User: The target is a DUF3303 family protein from the Terrabacteria group.

Target sequence: MLFQVNYTTRAGGSAKENEESAKRTLALFSKWSPPAGMDVKSFHARADGRGGTVVVETDDVKVLLDGPSKFGAINEFEVVPVIDIAEAVPILTEGIAWTESIS

Starting minibinder: SDDDDDYTEEELDEVLEEFEEELADEAEDFKKNPFWQKMAKRNGLPDFSDDPDDFTAFIADFFYAMIRFRLARRR

In silico complex, binder last:
């Protein structure tokens, strides 16, 4: 099952506070790896530099809490279940057809 | 950058030198981390396992960019 994990860097502070936050971010990332049961499919930085987007596959949604639990002080997280567009279109089409069949 | 909290170019250079010294442990951790090795290969990044000085410079440049980005966000 696929999830899009969006994280944004918490803003604020002086130049010195931002330096310390950057050091903390790298210290955490350098030692981080996905928990068992999480398969990272892609990992991209946002082009505006405010965070990143990770697509993960897992059968156990509890592993998705790993990132927020470890990085929550420096990042805000949004975790969204997603579906390949090729799989979504037939489902959406069938839903529309059902709606149109109701008189 | 003229704000009291902003770094001048000279100050940023000093910060980078300190970062390179402080980043040595983090650079080692990144090089040993199989997940980041896999992501580097997947994204076409250099294989850092063989050249630690290149990785330290890359991390220092990344920190420098992050600091300048965060300073720009204040404006």
């Amino acid at each position: 099952m696929l999830f899009q994990v969006n994280y944004t860097t918490r803003a604020g502070g002086s130049a010195k506070e931002n330096e310390e936050s950057a050091k903390r971010t790298l210290a955490l990332f350098s030692k981080w790896s996905p928990p068992a049961g999480m398969d990272v499919k892609s990992f991209h930085a946002r082009a505006d530099g405010r965070g990143g987007t990770v697509v993960v596959e897992t059968d156990d949604v509890k592993v998705l809490l790993d990132g927020p639990s470890k990085f929550g002080a420096i990042n805000e997280f949004e975790v969204v279940p997603v579906i390949d567009i090729a799989e979504a279109v037939p489902i959406l089409t069938e839903g529309i057809a059902w709606t149109e069949s109701i008189s | 950058s003229d704000d009291d909290d902003d770094y001048t170019e000279e100050e940023l250079d000093e910060v980078l030198e300190e970062f390179e010294e402080e980043l040595a442990d983090e650079a080692e951790d990144f090089k040993k981390n199989p997940f980041w090795q896999k992501m580097a290969k997947r994204n076409g990044l250099p294989d850092f396992s063989d050249d630690p000085d290149d990785f330290t410079a890359f991390i220092a440049d990344f920190f420098y960019a992050m600091i300048r980005f965060r300073l720009a966000r204040r404006r």

Reply: All structures and effects here are predicted, and none comes from a binding measurement.

User: The first trial gives the starting binder V15A, N33K, A65P and F69Y. How does its affinity compare?

Reply: Predicted affinity is higher, so all four carry forward. Y69 keeps target G49 and R50 and trades D48 for T9; its hydroxyl may suit this polar patch. K33 hydrogen-bonds to the target backbone at K31 instead of S30 and W32. P65 grazes the target's R46 loop, and binder A15 withdraws slightly from target E19. No single substitution can take the credit.

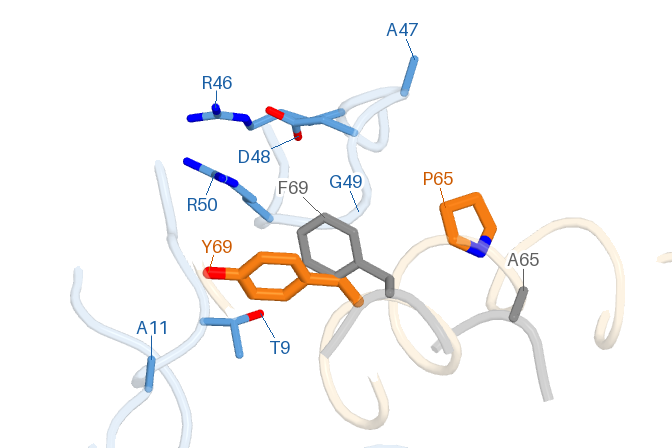
F69Y and A65P beside target T9 and R46 to R50, with old side chains gray, new ones orange and target residues blue. The close-ups each come from a single predicted structure, whose polar contacts are dashed; the discussion ignores those that don't recur across predictions.

User: Would R74P disrupt binding in this new best design?

Reply: No, predicted binding looks undisturbed, and the substitution is not kept. The tail arginine only brushes target G12, and proline brushes G13 and N18, so little seems at stake.

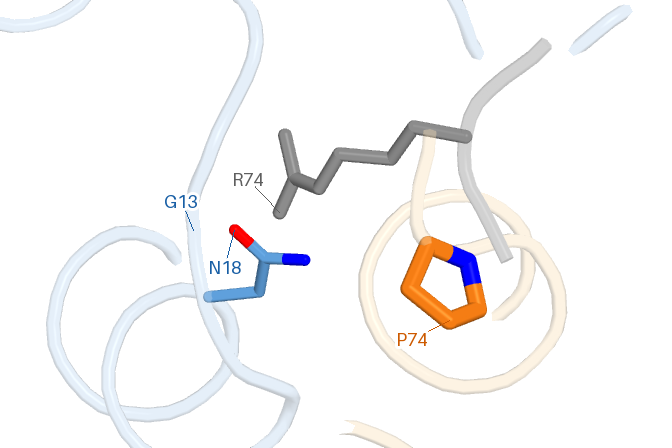
R74P near target G13 and N18, with the old binder laid onto the new pose.

User: Does F30L bind more tightly or more loosely than the best design so far?

Reply: Far more loosely, by prediction. F30, in the binder's first helix, rests against target L26, F29 and S30; with leucine, no reliable complex emerges. Leucine is hydrophobic too, so this patch probably needs the ring's size and flat face.

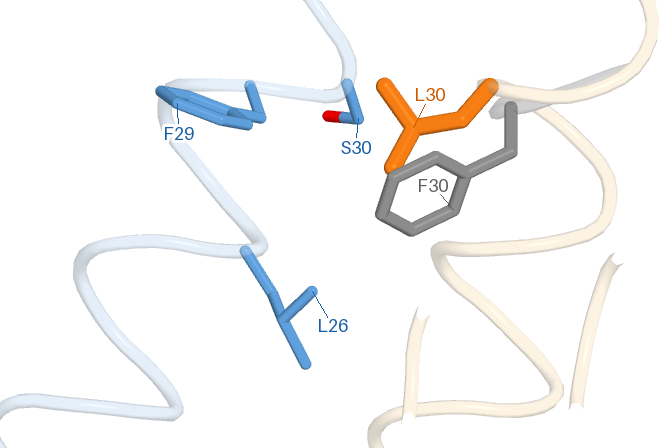
F30L with target L26, F29 and S30.

User: Would you expect D5H, Y7W, E26Q and F63L to help engage the target?

Reply: No, they should greatly hinder engagement, and the binder cannot be placed with confidence. Originally, D5 touches target S14, Y7 hydrogen-bonds to target E19, E26 lies against target L26 and A27, and F63 covers target L26 and F29. Losing the tyrosine hydroxyl or the F63 ring could each be costly.

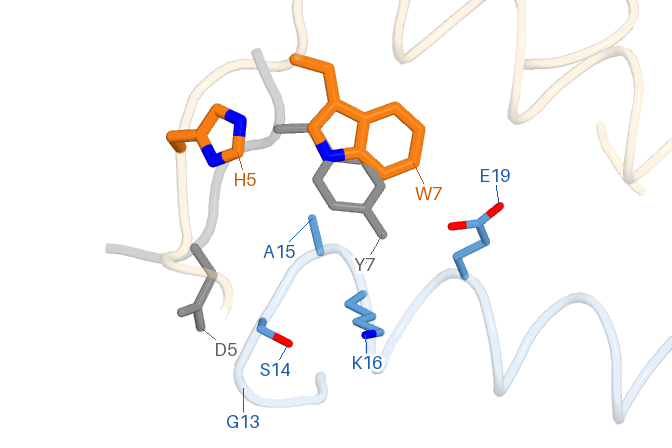
Y7W and D5H near target S14, A15, K16 and E19.

User: How does affinity compare with A15I, F35H and M66L?

Reply: It is predicted to be much lower, with no dependable pose. Binder A15 hardly reaches the target, but F35, in the second helix, nestles against target W32, P34, V40 and F43, and M66 meets target A22 and T25. Polar histidine plausibly suits that hydrophobic pocket poorly, though the other substitutions may contribute.

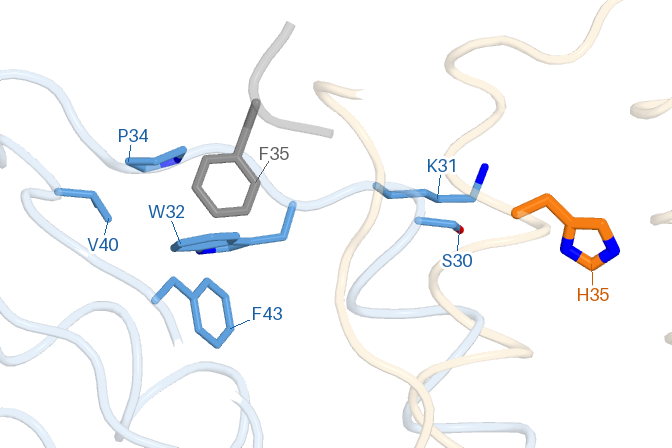
F35H among target W32, P34, V40 and F43, with the variant laid onto the earlier pose.

User: Would M39I, R42Q and R74P disrupt binding?

Reply: No, they enhance predicted binding and join the best design so far. I39 keeps methionine's contact with target F43. Q42 hydrogen-bonds to the backbone of target K41, which arginine only skimmed, and binder K38 gains a salt bridge to target D39. P74 makes no lasting contact and was neutral alone, so the gain probably comes from the second helix.

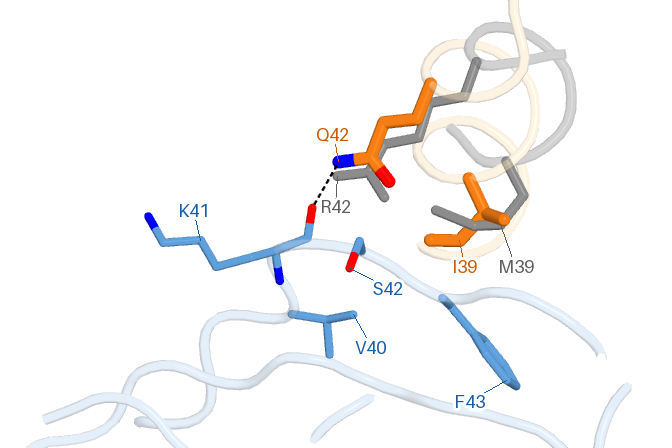
R42Q and M39I along target V40 to F43.

User: Is binding tighter or looser with F35T?

Reply: Much looser in the prediction, which finds no convincing complex. Small, polar threonine probably cannot fill the space between target W32, P34, V40 and F43. This trial isolates the importance of binder F35.

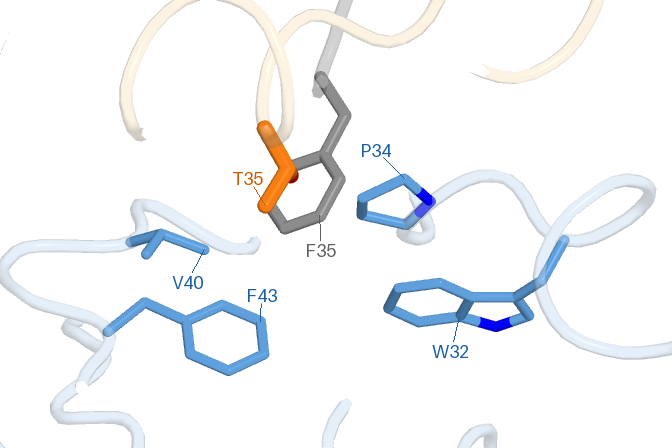
F35T with target W32, P34, V40 and F43.

User: Should F19Y, K33A, Y69H and P74L help?

Reply: No, they are expected to hinder engagement severely, leaving the pose uncertain. Binder F19 lies along target E19, A22, K23 and L26, where an added hydroxyl might be buried without a partner. Alanine removes the lysine that meets target K31, histidine offers G49 and R50 a smaller ring, and P74 has no steady contact to lose. The cause stays unresolved.

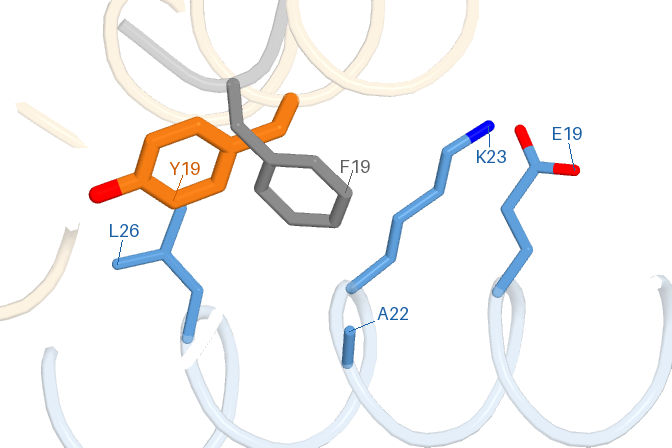
F19Y with target E19, A22, K23 and L26.

User: How does affinity compare with D6A alone?

Reply: Predicted affinity is roughly unchanged, so D6 stays. Either side chain in this binder loop just grazes target A15, suggesting the charge matters little.

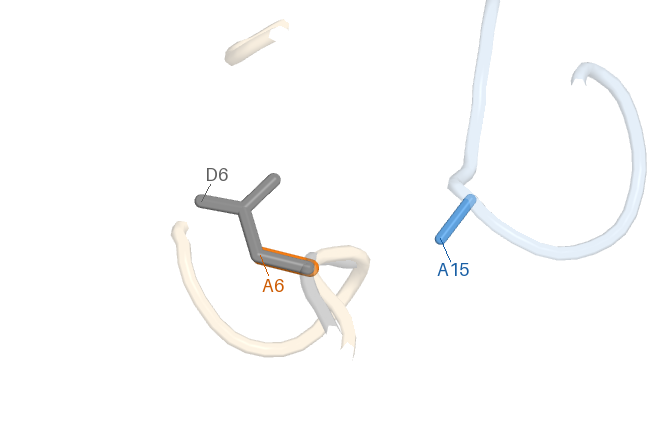
D6A beside target A15.

User: Would D5P, E22F, Y69D and R70E disrupt binding?

Reply: Yes, predicted binding is badly disrupted. P5 loses the backbone hydrogen bond to target A15, as fits a residue with no amide hydrogen. F22 reaches target L26 but forfeits the salt bridge to K23. D69 lets go of target G49 and R50. E70 still touches target N18, but loses arginine's contacts with T9, S21 and A22. Any of these losses could matter.

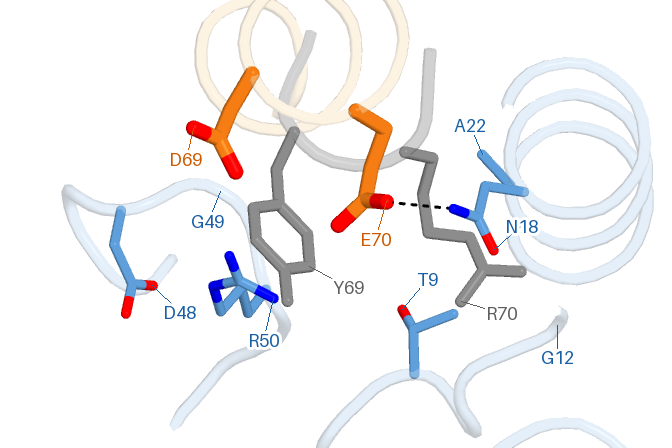
R70E and Y69D near target T9, N18, A22, G49 and R50.

User: Do E22D, I39W, P65F and L71M bind more tightly or more loosely?

Reply: Far more loosely, as modelled, and no trustworthy pose remains. Shorter D22 may miss target K23. W39 and F65 add bulk where smaller residues sit near target F43 and the R46 loop, so crowding is possible. M71 replaces a leucine touching target E19. Their effects cannot be separated.

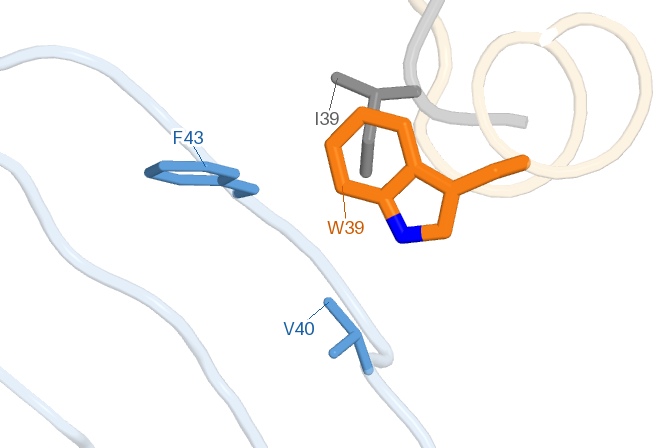
I39W near target V40 and F43, with the variant laid onto the earlier pose.

User: Would you expect R70K to help?

Reply: Yes, it should help, and it is carried forward. Like arginine, this third-helix lysine contacts target T9, N18, S21 and A22, but it adds hydrogen bonds to T9 and the R10 backbone. Its compact charged tip seems to fit these acceptors better. Nearby, binder Y69 gains target A11, and R73 reaches target G13 and S14.

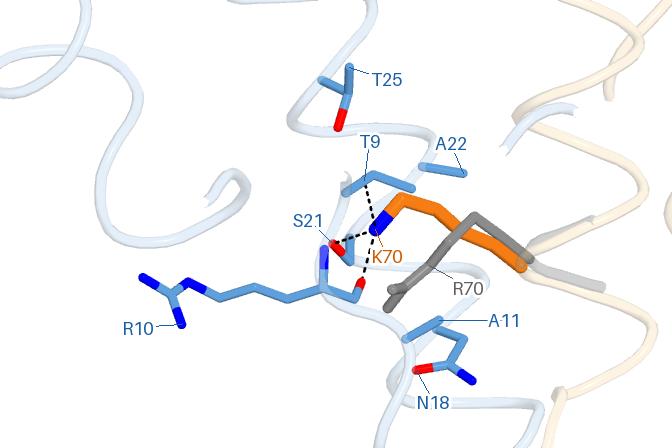
R70K among target T9, R10, N18, S21 and A22.

User: How does affinity compare after D4P, E17A and P46T?

Reply: It is predicted to be higher, and all three are kept. None of these positions holds a steady target contact before or after. Binder Y7 newly registers against target K16, but the contacts do not really explain the gain.

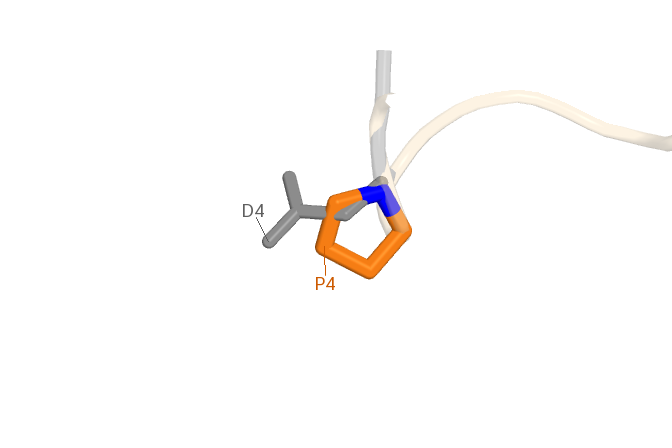
D4P, with no target residue close enough to be drawn.

User: Would D5N, D29E and T56D disrupt binding?

Reply: No, computed binding looks undisturbed, and none is kept. N5 preserves the contacts with target S14 and A15, and position 56 stays off the interface. E29 loses the salt bridge to target K31 while binder E26 gains a hydrogen bond to target S30, so that bridge may be dispensable or compensated.

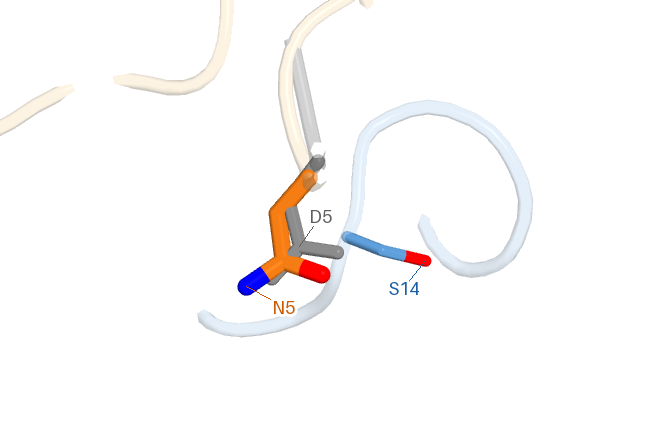
D5N beside target S14.

User: Is D5N by itself tighter or looser?

Reply: Neither; it is predicted to bind about as well, and D5 stays. Both residues touch target S14 and bond to A15 through the backbone, which needs no side-chain charge.

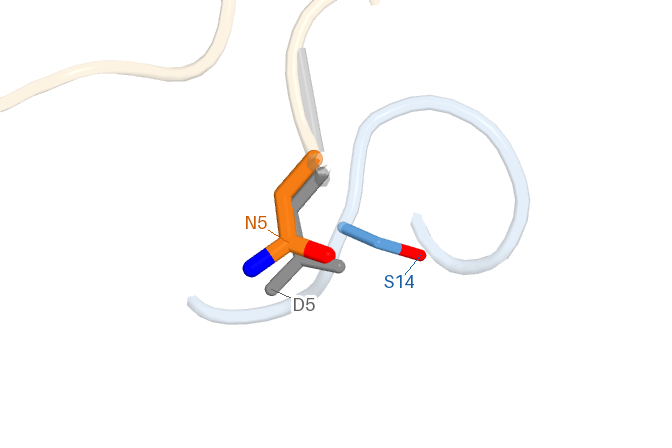
D5N with target S14.

User: Should D5N help when combined with W36M and Q37R?

Reply: No, the combination should hinder engagement. Binder W36 hydrogen-bonds to the backbone of target F29 and contacts F29 and F43; methionine keeps only the F29 contact. With D5N neutral alone and position 37 off the interface, losing the indole is the likeliest cause.

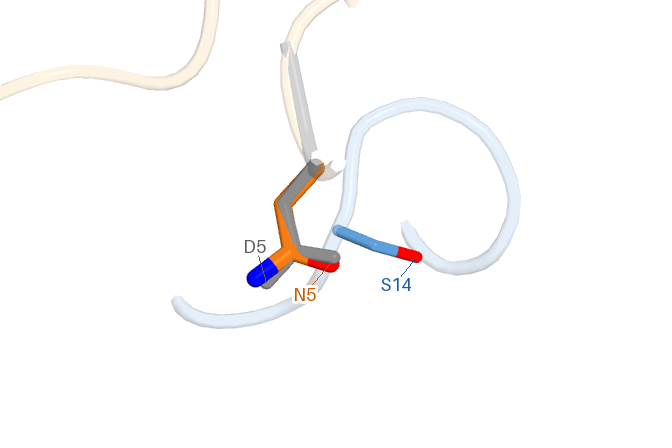
D5N next to target S14.

User: How does affinity compare with E22P, F30L and L71H?

Reply: Predicted affinity is much lower, without a credible pose. F30L, facing target L26, F29 and S30, was enough to do this earlier. Proline may also distort the first helix near target K23, and histidine alters the contact with target E19.

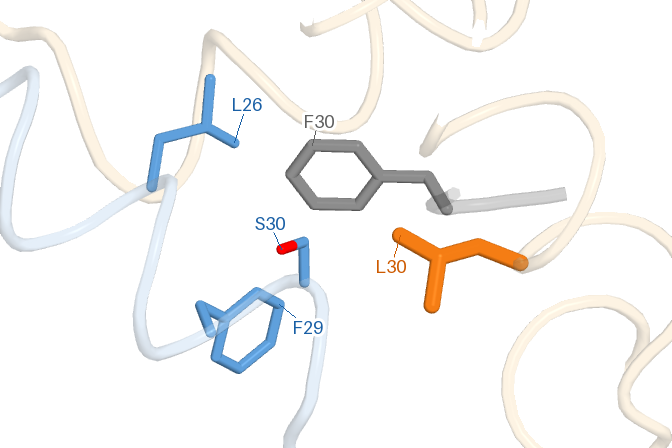
F30L against target L26, F29 and S30.

User: Would F30M, Q42R, M66Q and K70M disrupt binding?

Reply: Yes, severely, according to the prediction. M30 keeps target S30 but loses L26 and F29, again suggesting a need for the ring. Q66 leaves target A22 and T25 for T9. M70 occupies lysine's site without its side-chain hydrogen bonds. R42 retains the bond to target K41, so it seems the least suspect.

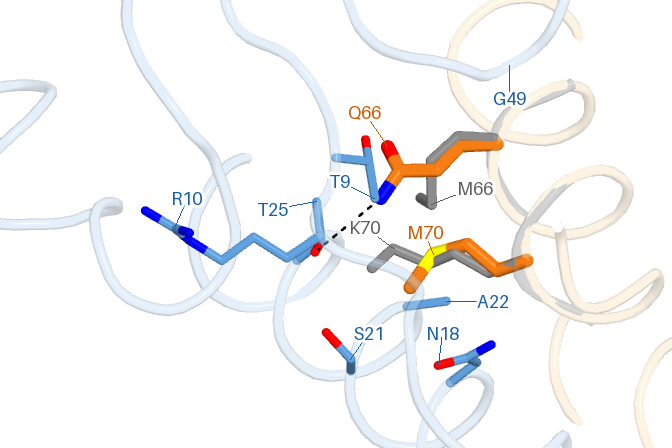
K70M and M66Q near target T9, N18, S21, A22 and T25.

User: Do E26D, I39M, F62L and R73N bind more tightly or more loosely?

Reply: Far more loosely, by prediction. L62 keeps target F43 but loses A45, and M39 shifts from target F43 to V40. N73 gives up target G13, S14 and A15, although the binder's last two residues take over those contacts. D26, like glutamate, only skims the target helix. Thinner packing around target F43 is a plausible but unisolated cause.

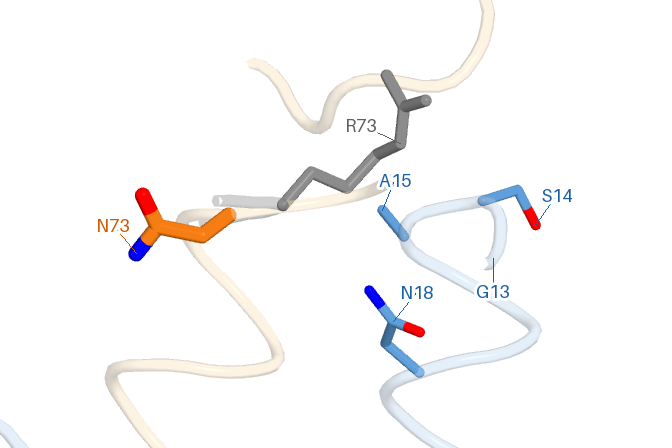
R73N near target G13, S14, A15 and N18.

User: Which design is best overall, and what does this target want?

Reply: The best carries D4P, V15A, E17A, N33K, M39I, R42Q, P46T, A65P, F69Y, R70K and R74P. It is predicted to bind far better than the start, with a confidently modelled interface.

Final sequence: SDDPDDYTEEELDEALAEFEEELADEAEDFKKKPFWQKIAKQNGLTDFSDDPDDFTAFIADFFYPMIRYKLARPR

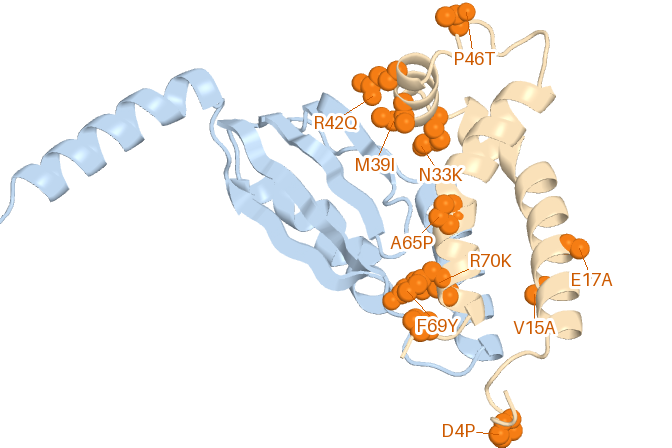
The whole final complex, with the target pale blue, the binder pale orange and side chains that differ from the start as orange spheres.

The predictions favor an aromatic core. The clearest cases are binder F30 against target L26 and F29, and F35 against target W32, P34, V40 and F43. Evidence from combined substitutions also supports keeping binder W36, F19, F62, F63 and M66.

Around that core, they favor hydrogen-bond donors, above all lysine at binder position 70, reaching target T9, R10 and S21. Binder Y69 beside target G49 and R50, and I39 and Q42 along the target's K41 to F43 strand, belong to improved combinations. Binder positions 5, 6 and 74 tolerate the single substitutions tried.

They disfavor shrinking the core rings or making them polar and, less certainly, acids at binder positions 69 and 70, proline at 5 or 22, and bulky aromatics at 39 and 65.